The target is a bacterial protein annotated as thymidylate synthase, possibly a single domain of it: MIELTTKIVQTPEILAASVDDETMAMDLESNNYYGMGRVGSHIWELLEQPLTIVELCSTLQKKFEVDSETCQRDVLPFVQQLVDEKLVRIVKA

The starting binder was a nanobody of 118 residues: EVQLVESGGGLVQPGGSLTLSCAASGSISSFNEMAWYRQAPGKKRELVAGIVFGSMKEYADSVKGRFTISRDNAKNSVYLQMNSLRAEDTAVYYCAVESLVGHSPDHWGQGTLVTVSS

Structure prediction before any mutation:
Amino acid sequence: MIELTTKIVQTPEILAASVDDETMAMDLESNNYYGMGRVGSHIWELLEQPLTIVELCSTLQKKFEVDSETCQRDVLPFVQQLVDEKLVRIVKA
Amino acid sequence: EVQLVESGGGLVQPGGSLTLSCAASGSISSFNEMAWYRQAPGKKRELVAGIVFGSMKEYADSVKGRFTISRDNAKNSVYLQMNSLRAEDTAVYYCAVESLVGHSPDHWGQGTLVTVSS
């Protein structure tokens, strides 16, 4: 669905609050709650600005020991899940 | 449901080494971090090392170069190799499983004590 160069950003209608590096998010449209642990919250926060998977992984490599190909392969399905849950959205050109 | 059991703690001299093990039972989601935290007396619990997506590793600055986290998916276990131990590494070490996103609570082990003293 998304590709390595697809730009992705937080869905603006998600209500989120952070405590101790974790995030609770609520989709006001569905009334669903999502908890994000420390790493998920970090990825979520990075997507406050539109990023591609490539750009997201470049930033993650500053904190994590991982090569680019592995990061992109592993992070892409996770971000796809965030898109499917409507926590993040695809940015159209 | 997930249960976590830590082992491998003990008394060791400065400069020594220990290996901590954490065995998980039950089902773990595909998007998780397995991590080691520690809590020293009078201090708050802090992240020591984490492994996410099976291979992406992070370390607290105070342990980089001395500690190595690894995961054995076949045994559903995570390990912490601790080398060049110092007195300030004395703490109770906890294994944790944290979901990156979802409705599941974090899971914690009972803790294993590591004492570094001459």

Residues are numbered sequentially along each chain, not by an antibody scheme. All structures and binding effects here were computed, and none was measured in an experiment.

The site combined a target strand, Asn32 to Met36, with a helical surface bearing the hydrophobic Val39, Phe64, Phe78 and Leu82 and the charged Arg38, Lys63 and Asp74. Of the nanobody's three binding loops, CDR3 lay along the strand, CDR2 sat by target Phe64 and Asp74, and CDR1 reached target Arg38 and Phe78. Each variant was made from the best design so far, called the parent.

## Variant 1: positions 53, 55 and 103

The binder's phenylalanine 53 went to proline, serine 55 to threonine and histidine 103 to arginine. Phe53 had rested on target Asp74 and Phe78, Ser55 had grazed the surface, and His103 had contacted target Tyr33 and Tyr34. The predicted effect on binding was strongly negative. No reliable pose emerged, so contacts cannot explain the result, though proline may have distorted CDR2.

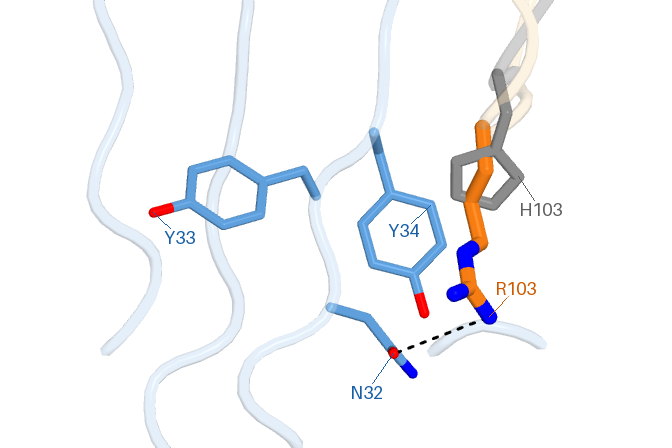
Histidine 103 to arginine, with the old side chain in gray, the new one in orange and target Asn32, Tyr33 and Tyr34 in blue. The close-ups each come from a single predicted structure, whose polar contacts are dashed; the text follows the consensus of the predictions, so the two can differ.

## Variant 2: position 55

Here serine 55 to threonine was examined alone, at a CDR2 position that skimmed target Glu65, Thr70 and Asp74. Predicted binding was essentially unaffected, and the parent stayed. Threonine touched target Thr70 and hydrogen-bonded to Asp74, but losses elsewhere, including binder Leu100's backbone bond to target Gly37, may have cancelled the gain.

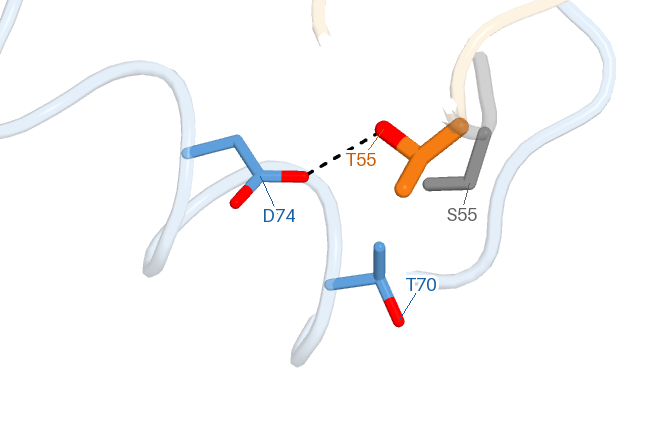
Serine 55 to threonine beside target Thr70 and Asp74.

## Variant 3: positions 31, 33 and 53

Phenylalanine 31 went to leucine, glutamate 33 to arginine and phenylalanine 53 to serine. Both rings had touched target Phe78, and the glutamate had formed a salt bridge with target Arg38. With these in place, modeled binding was far weaker than the parent's. The nanobody could not be placed with confidence, perhaps because it had lost two rings and set a positive charge beside another.

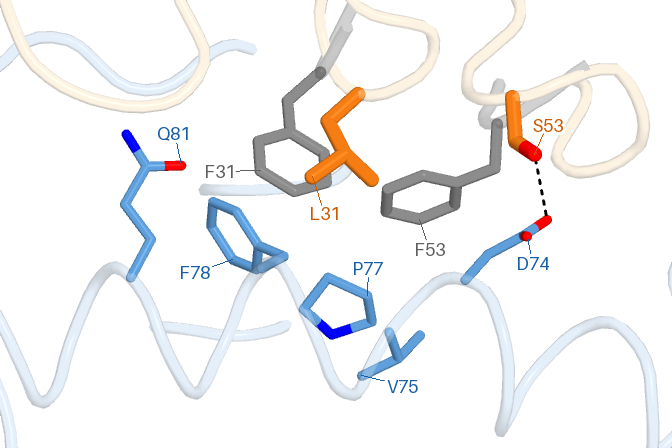
Phenylalanine 31 to leucine and phenylalanine 53 to serine near target Asp74, Pro77 and Phe78.

## Variant 4: position 102

Glycine 102 to methionine added a side chain where the CDR3 backbone paired with target Gly35. The computed effect on binding was negative. The pairing survived, but binder Phe31 left target Pro77 and Phe78, suggesting that the bulk disturbed the fit farther away.

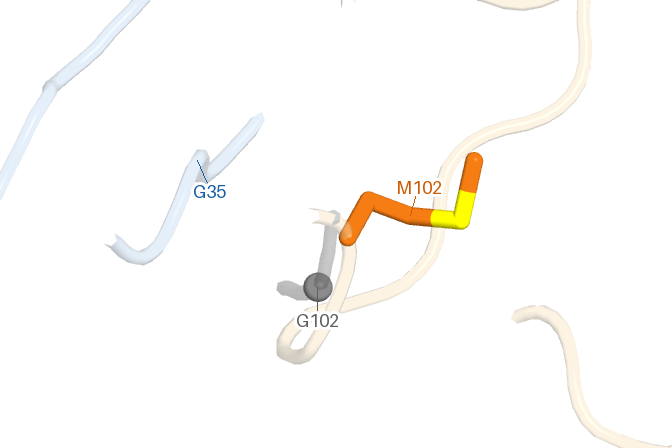
Glycine 102 to methionine opposite target Gly35.

## Variant 5: positions 33, 59 and 101

This variant changed glutamate 33 to tryptophan, tyrosine 59 to asparagine and valine 101 to tyrosine. Their target partners had been, respectively, Arg38, Glu65 and a hydrophobic patch of Tyr34, Met36, Phe78 and Leu82. Predicted binding was diminished. The salt bridge at 33 vanished, Asn59 only brushed target Glu65, and Tyr101 traded target Met36 and Phe78 for Gln81, Glu85 and Leu87. Any of these could have contributed.

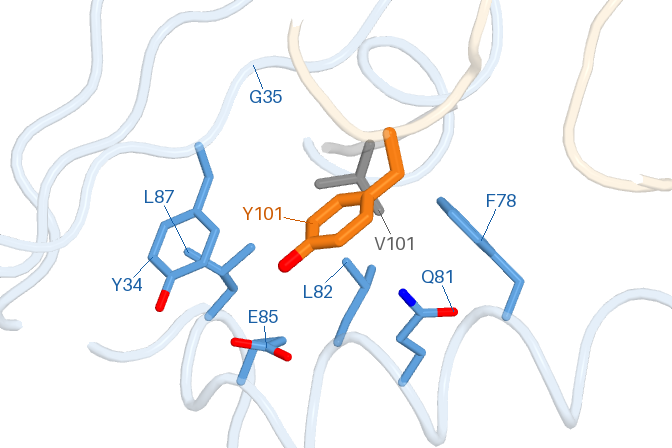
Valine 101 to tyrosine among target Tyr34, Gln81, Leu82 and Leu87.

## Variant 6: positions 58, 99 and 101

Glutamate 58 went to leucine, serine 99 to alanine and valine 101 to isoleucine. Glu58 had bridged target Arg38 and Lys63, Ser99 had shared a backbone hydrogen bond with target Gly37, and Val101 had occupied the hydrophobic patch. Binding was expected to be weaker than the parent's. Isoleucine reached more of the patch, but probably could not repay the lost salt bridges and backbone bond.

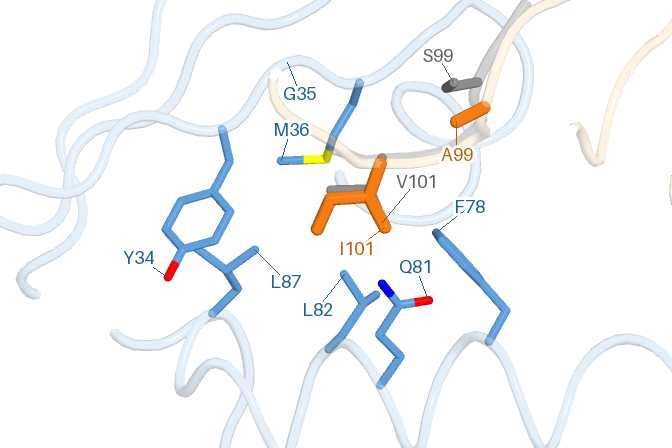
Valine 101 to isoleucine and serine 99 to alanine with target Tyr34, Met36, Phe78 and Leu82.

## Variant 7: positions 33, 57 and 100

Glutamate 33 went to tryptophan, lysine 57 to arginine and leucine 100 to tyrosine. Glu33 had paired with target Arg38, Lys57 with the backbone of target Glu65, and Leu100 had met target Gly37, Val39, Gly40 and Phe78. The modeled effect on binding was strongly negative. Arg57 gained a salt bridge to target Glu65, but the one at 33 disappeared. Tyr100 kept only target Phe78, possibly because its ring fitted leucine's space poorly.

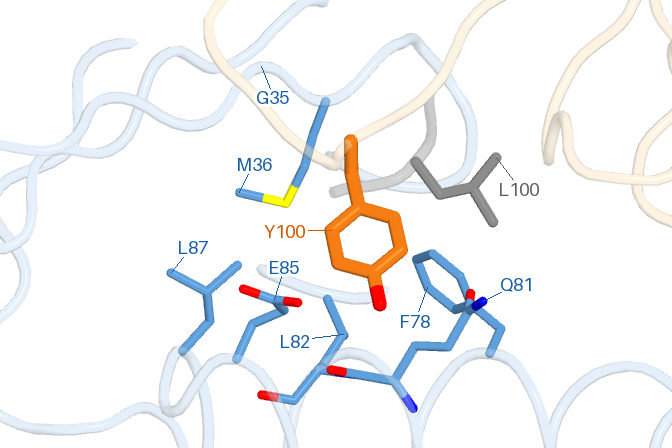
Leucine 100 to tyrosine near target Met36, Phe78 and Gln81, with the old binder laid onto the new pose.

## Variant 8: positions 31, 57 and 103

Next came phenylalanine 31 to tyrosine, lysine 57 to asparagine and histidine 103 to lysine. The old residues had touched the target's Phe78 helix, Glu65 backbone and Tyr33 backbone, respectively. Predicted binding fell sharply. The nanobody shifted, none of the new residues held a firm contact, and binder Glu58 lost target Lys63. Loosening several separate anchors at once may have let it slide.

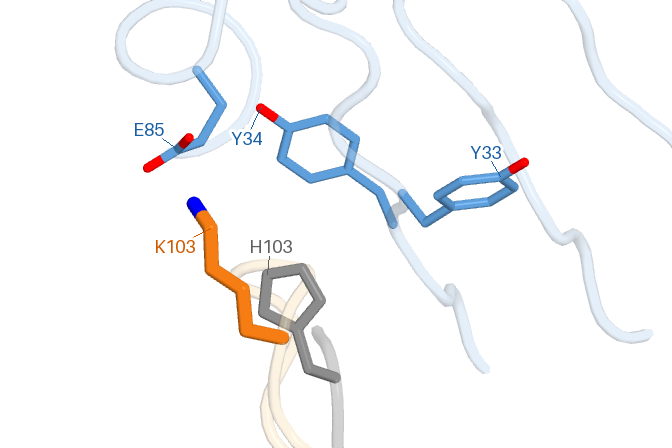
Histidine 103 to lysine near target Tyr33, Tyr34 and Glu85.

## Variant 9: positions 33, 58 and 100

Glutamate 33 went to aspartate, glutamate 58 to histidine and leucine 100 to glycine. Both glutamates had paired with target Arg38, while the leucine had lain against target Val39 and Phe78. With these in place, computed binding was far weaker than the parent's. No dependable pose remained, plausibly because charge pairing and hydrophobic packing suffered together.

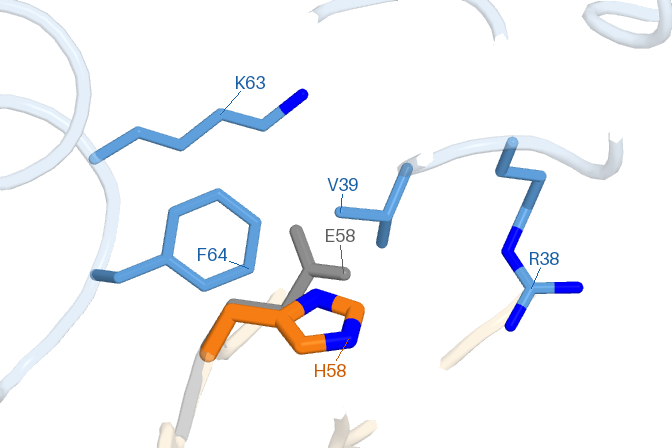
Glutamate 58 to histidine near target Arg38, Lys63 and Phe64.

## Variant 10: position 58

Glutamate 58 to lysine reversed the charge that had paired with target Arg38 and Lys63. The predicted effect on binding was strongly negative, and the complex had no well-defined arrangement. Repulsion from those two basic residues was the likely cause.

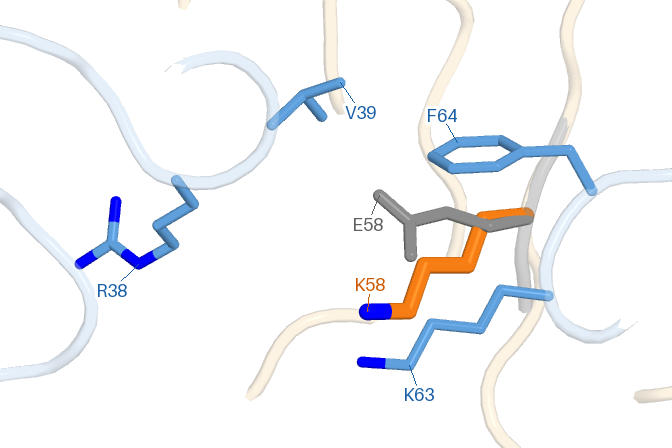
Glutamate 58 to lysine near target Arg38, Lys63 and Phe64.

## Variant 11: positions 98, 101 and 103

Here CDR3 took glutamate 98 to aspartate, valine 101 to isoleucine and histidine 103 to arginine. Glu98 had grazed target Arg38, and the other two had both leaned on target Tyr34. Modeled binding was diminished. Ile101 exchanged target Leu82 for Gln81, Arg103 kept its bond to target Tyr33 but left Tyr34, and binder Phe31 slipped off target Pro77 and Phe78. The lost packing may explain the decline.

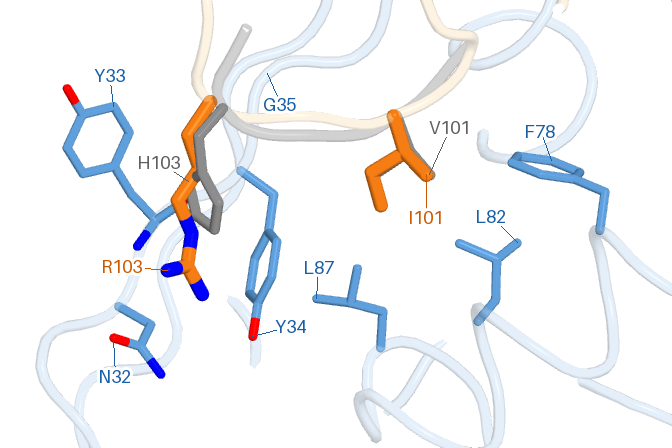
Valine 101 to isoleucine and histidine 103 to arginine with target Tyr33, Tyr34 and Phe78.

## Variant 12: positions 31, 54 and 106

Phenylalanine 31 went to leucine, glycine 54 to alanine and aspartate 106 to arginine. Phe31 had rested on the target's Phe78 helix, Gly54 had no lasting contact, and Asp106 had sat near the like-charged target Glu22. Predicted binding was stronger than the parent's, and all three mutations were carried forward.

Arg106 formed salt bridges with target Asp21 and Glu22, while Leu31 and Ala54 made little contact. Binder Glu33 swapped its salt bridge for hydrogen bonds to the target backbone. Turning repulsion into attraction at 106 is the likeliest explanation, although that mutation was never tested alone.

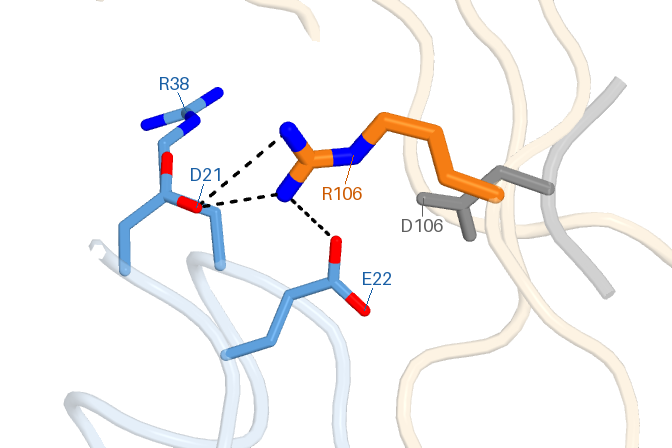
Aspartate 106 to arginine with target Asp21, Glu22 and Arg38.

## Variant 13: positions 33, 56 and 103

On the new parent, glutamate 33 went to tyrosine, methionine 56 to phenylalanine and histidine 103 to aspartate. Glu33 and His103 had hydrogen-bonded to the target backbone, and Met56 had nestled against target Phe64, Val66 and Cys71. The computed effect on binding was strongly negative. Phe56 also reached target Asp74 and Val75, but the loss of the hydrogen bonds at 33 and 103 may have mattered more.

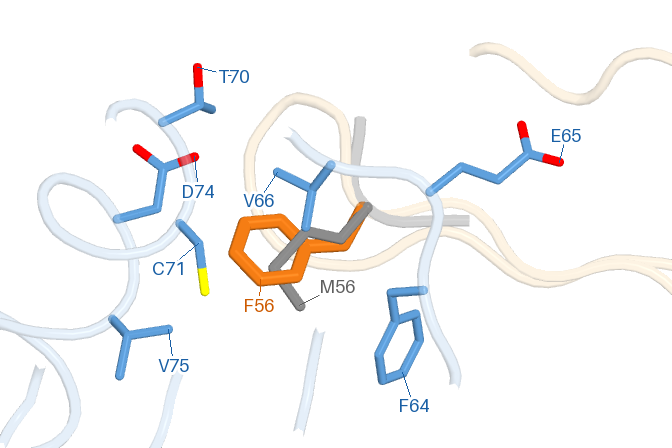
Methionine 56 to phenylalanine among target Phe64, Val66, Cys71 and Asp74.

## Variant 14: position 58

Glutamate 58 to tyrosine replaced the partner of target Arg38 and Lys63 with a neutral ring. Predicted binding was greatly diminished. Tyrosine kept the contact with target Phe64 but neither salt bridge. Together with the lysine result, this suggested that the negative charge itself was needed.

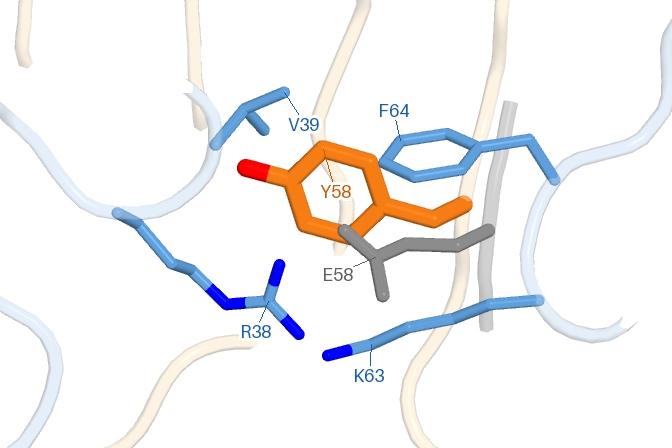
Glutamate 58 to tyrosine near target Arg38, Lys63 and Phe64.

## Variant 15: positions 33, 100 and 106

Glutamate 33 went to threonine, leucine 100 to glycine and arginine 106 to tyrosine. The first two had gripped the target from Gly37 to Gly40, and the arginine had paired with target Asp21 and Glu22. With these in place, modeled binding was far weaker than the parent's. Thr33 and Gly100 made only glancing contact. Tyr106 bonded to the backbone of target Arg38, apparently too little to replace that grip and the salt bridges.

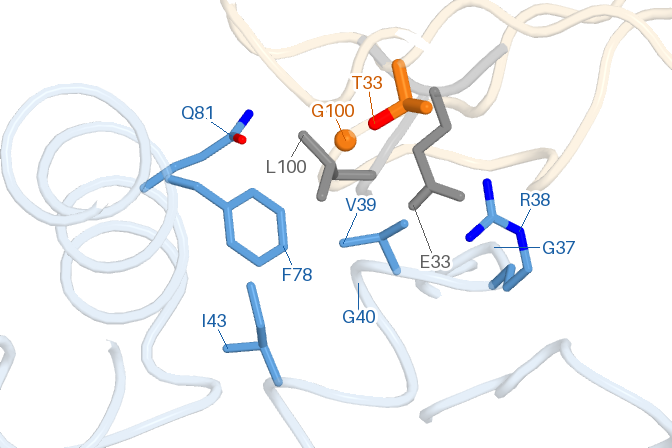
Leucine 100 to glycine and glutamate 33 to threonine near target Gly37, Arg38, Val39 and Phe78.

## Variant 16: positions 52, 55 and 103

Valine 52 went to leucine, serine 55 to glycine and histidine 103 to arginine. Val52 had touched target Val39, Ser55 had skimmed target Glu65 and Thr70, and His103 had held target Tyr33 and Tyr34. The predicted effect on binding was positive, and this became the parent.

Leu52 spanned target Val39 and Asp74, the Gly55 backbone hydrogen-bonded to that aspartate, and binder Leu31 settled onto target Pro77, Phe78 and Gln81. Glycine allows backbone angles that other residues resist, which may have helped CDR2 close around the aspartate. Arg103 made little contact, so it seems a less likely contributor.

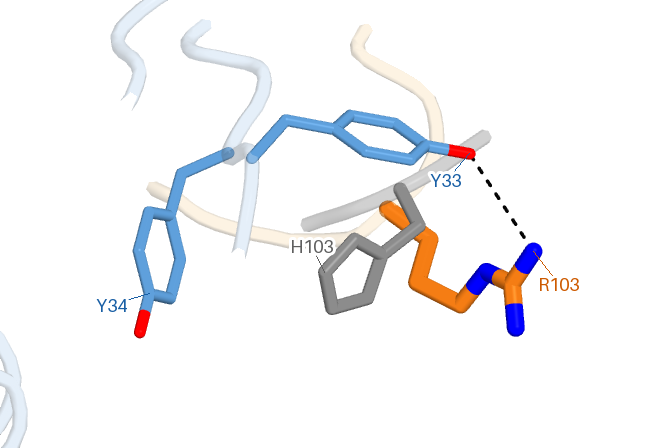
Histidine 103 to arginine beside target Tyr33 and Tyr34.

## Variant 17: positions 31, 52 and 55

This variant returned leucine 31 to phenylalanine, leucine 52 to valine and glycine 55 to serine. Leu31 had lain on the target's Phe78 helix, and the others had engaged target Asp74. Computed binding dropped steeply. Phe31 found no stable partner, and binder residues 52 and 55 lost target Asp74, as did the backbone of binder Phe53. This supported the importance of the CDR2 fit without separating it from position 31.

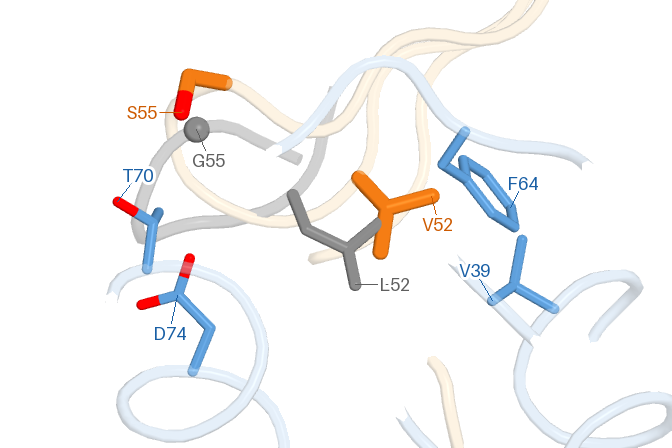
Leucine 52 to valine and glycine 55 to serine with target Val39, Phe64, Thr70 and Asp74.

## Variant 18: position 105

Proline 105 to valine altered a CDR3 residue that had rested against target Glu22. With valine in place, predicted binding was stronger than the parent's, and the mutation was kept. Val105 retained that contact and added target Gly35, although binder Arg106 lost its bridge to target Asp21. A freer backbone and closer packing against the strand may have outweighed the loss.

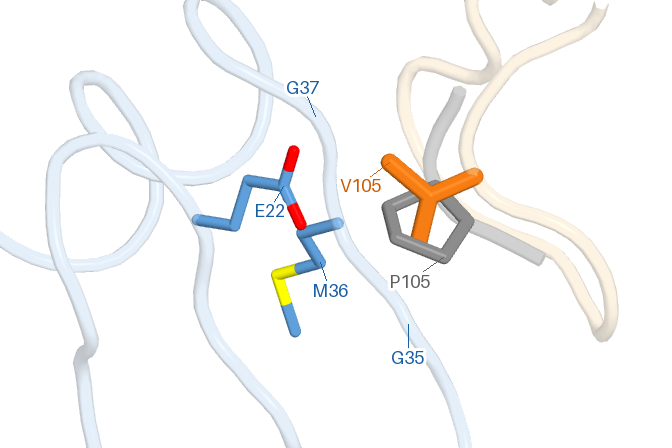
Proline 105 to valine near target Glu22 and Gly35.

## The resulting design

Variant 18 was the best overall, with far better predicted binding than the start. It carried Leu31, Leu52, Ala54, Gly55, Arg103, Val105 and Arg106: EVQLVESGGGLVQPGGSLTLSCAASGSISSLNEMAWYRQAPGKKRELVAGILFAGMKEYADSVKGRFTISRDNAKNSVYLQMNSLRAEDTAVYYCAVESLVGRSVRHWGQGTLVTVSS

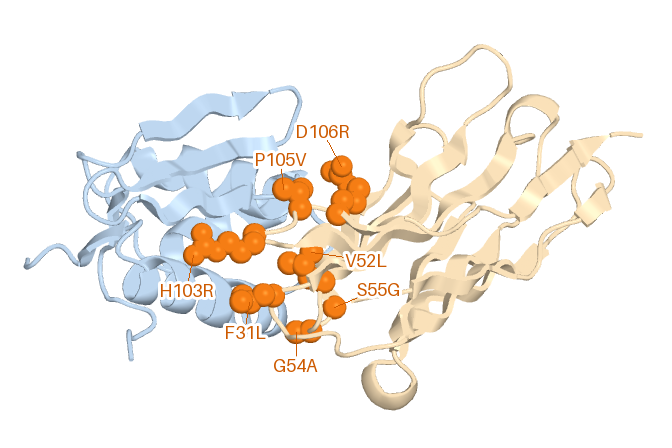
The final complex, with the target in pale blue, the binder in pale orange and side chains that differ from the start as orange spheres.

## What this target wants

The predictions favored matched charges. The clearest case was glutamate at binder position 58, facing target Arg38 and Lys63. They also favored glutamate at 33 near target Arg38 and arginine at 106 by target Glu22, though those positions only changed alongside others.

In CDR3, the favored designs kept backbone hydrogen bonds from binder Ser99 and Gly102 to target Gly37 and Gly35, with aliphatic side chains at 100, 101 and 105. In CDR2, they combined Leu52 and Met56 with a small Ala54 and Gly55, presenting the loop's backbone to target Asp74. In that setting, leucine at 31 covered target Pro77 and Phe78.

The models argued most directly against lysine or tyrosine at 58 and methionine at 102. Combinations that replaced binder Glu33, Phe53 or Leu100 also fared poorly, and larger side chains that added contacts did not rescue variants that gave up these anchors.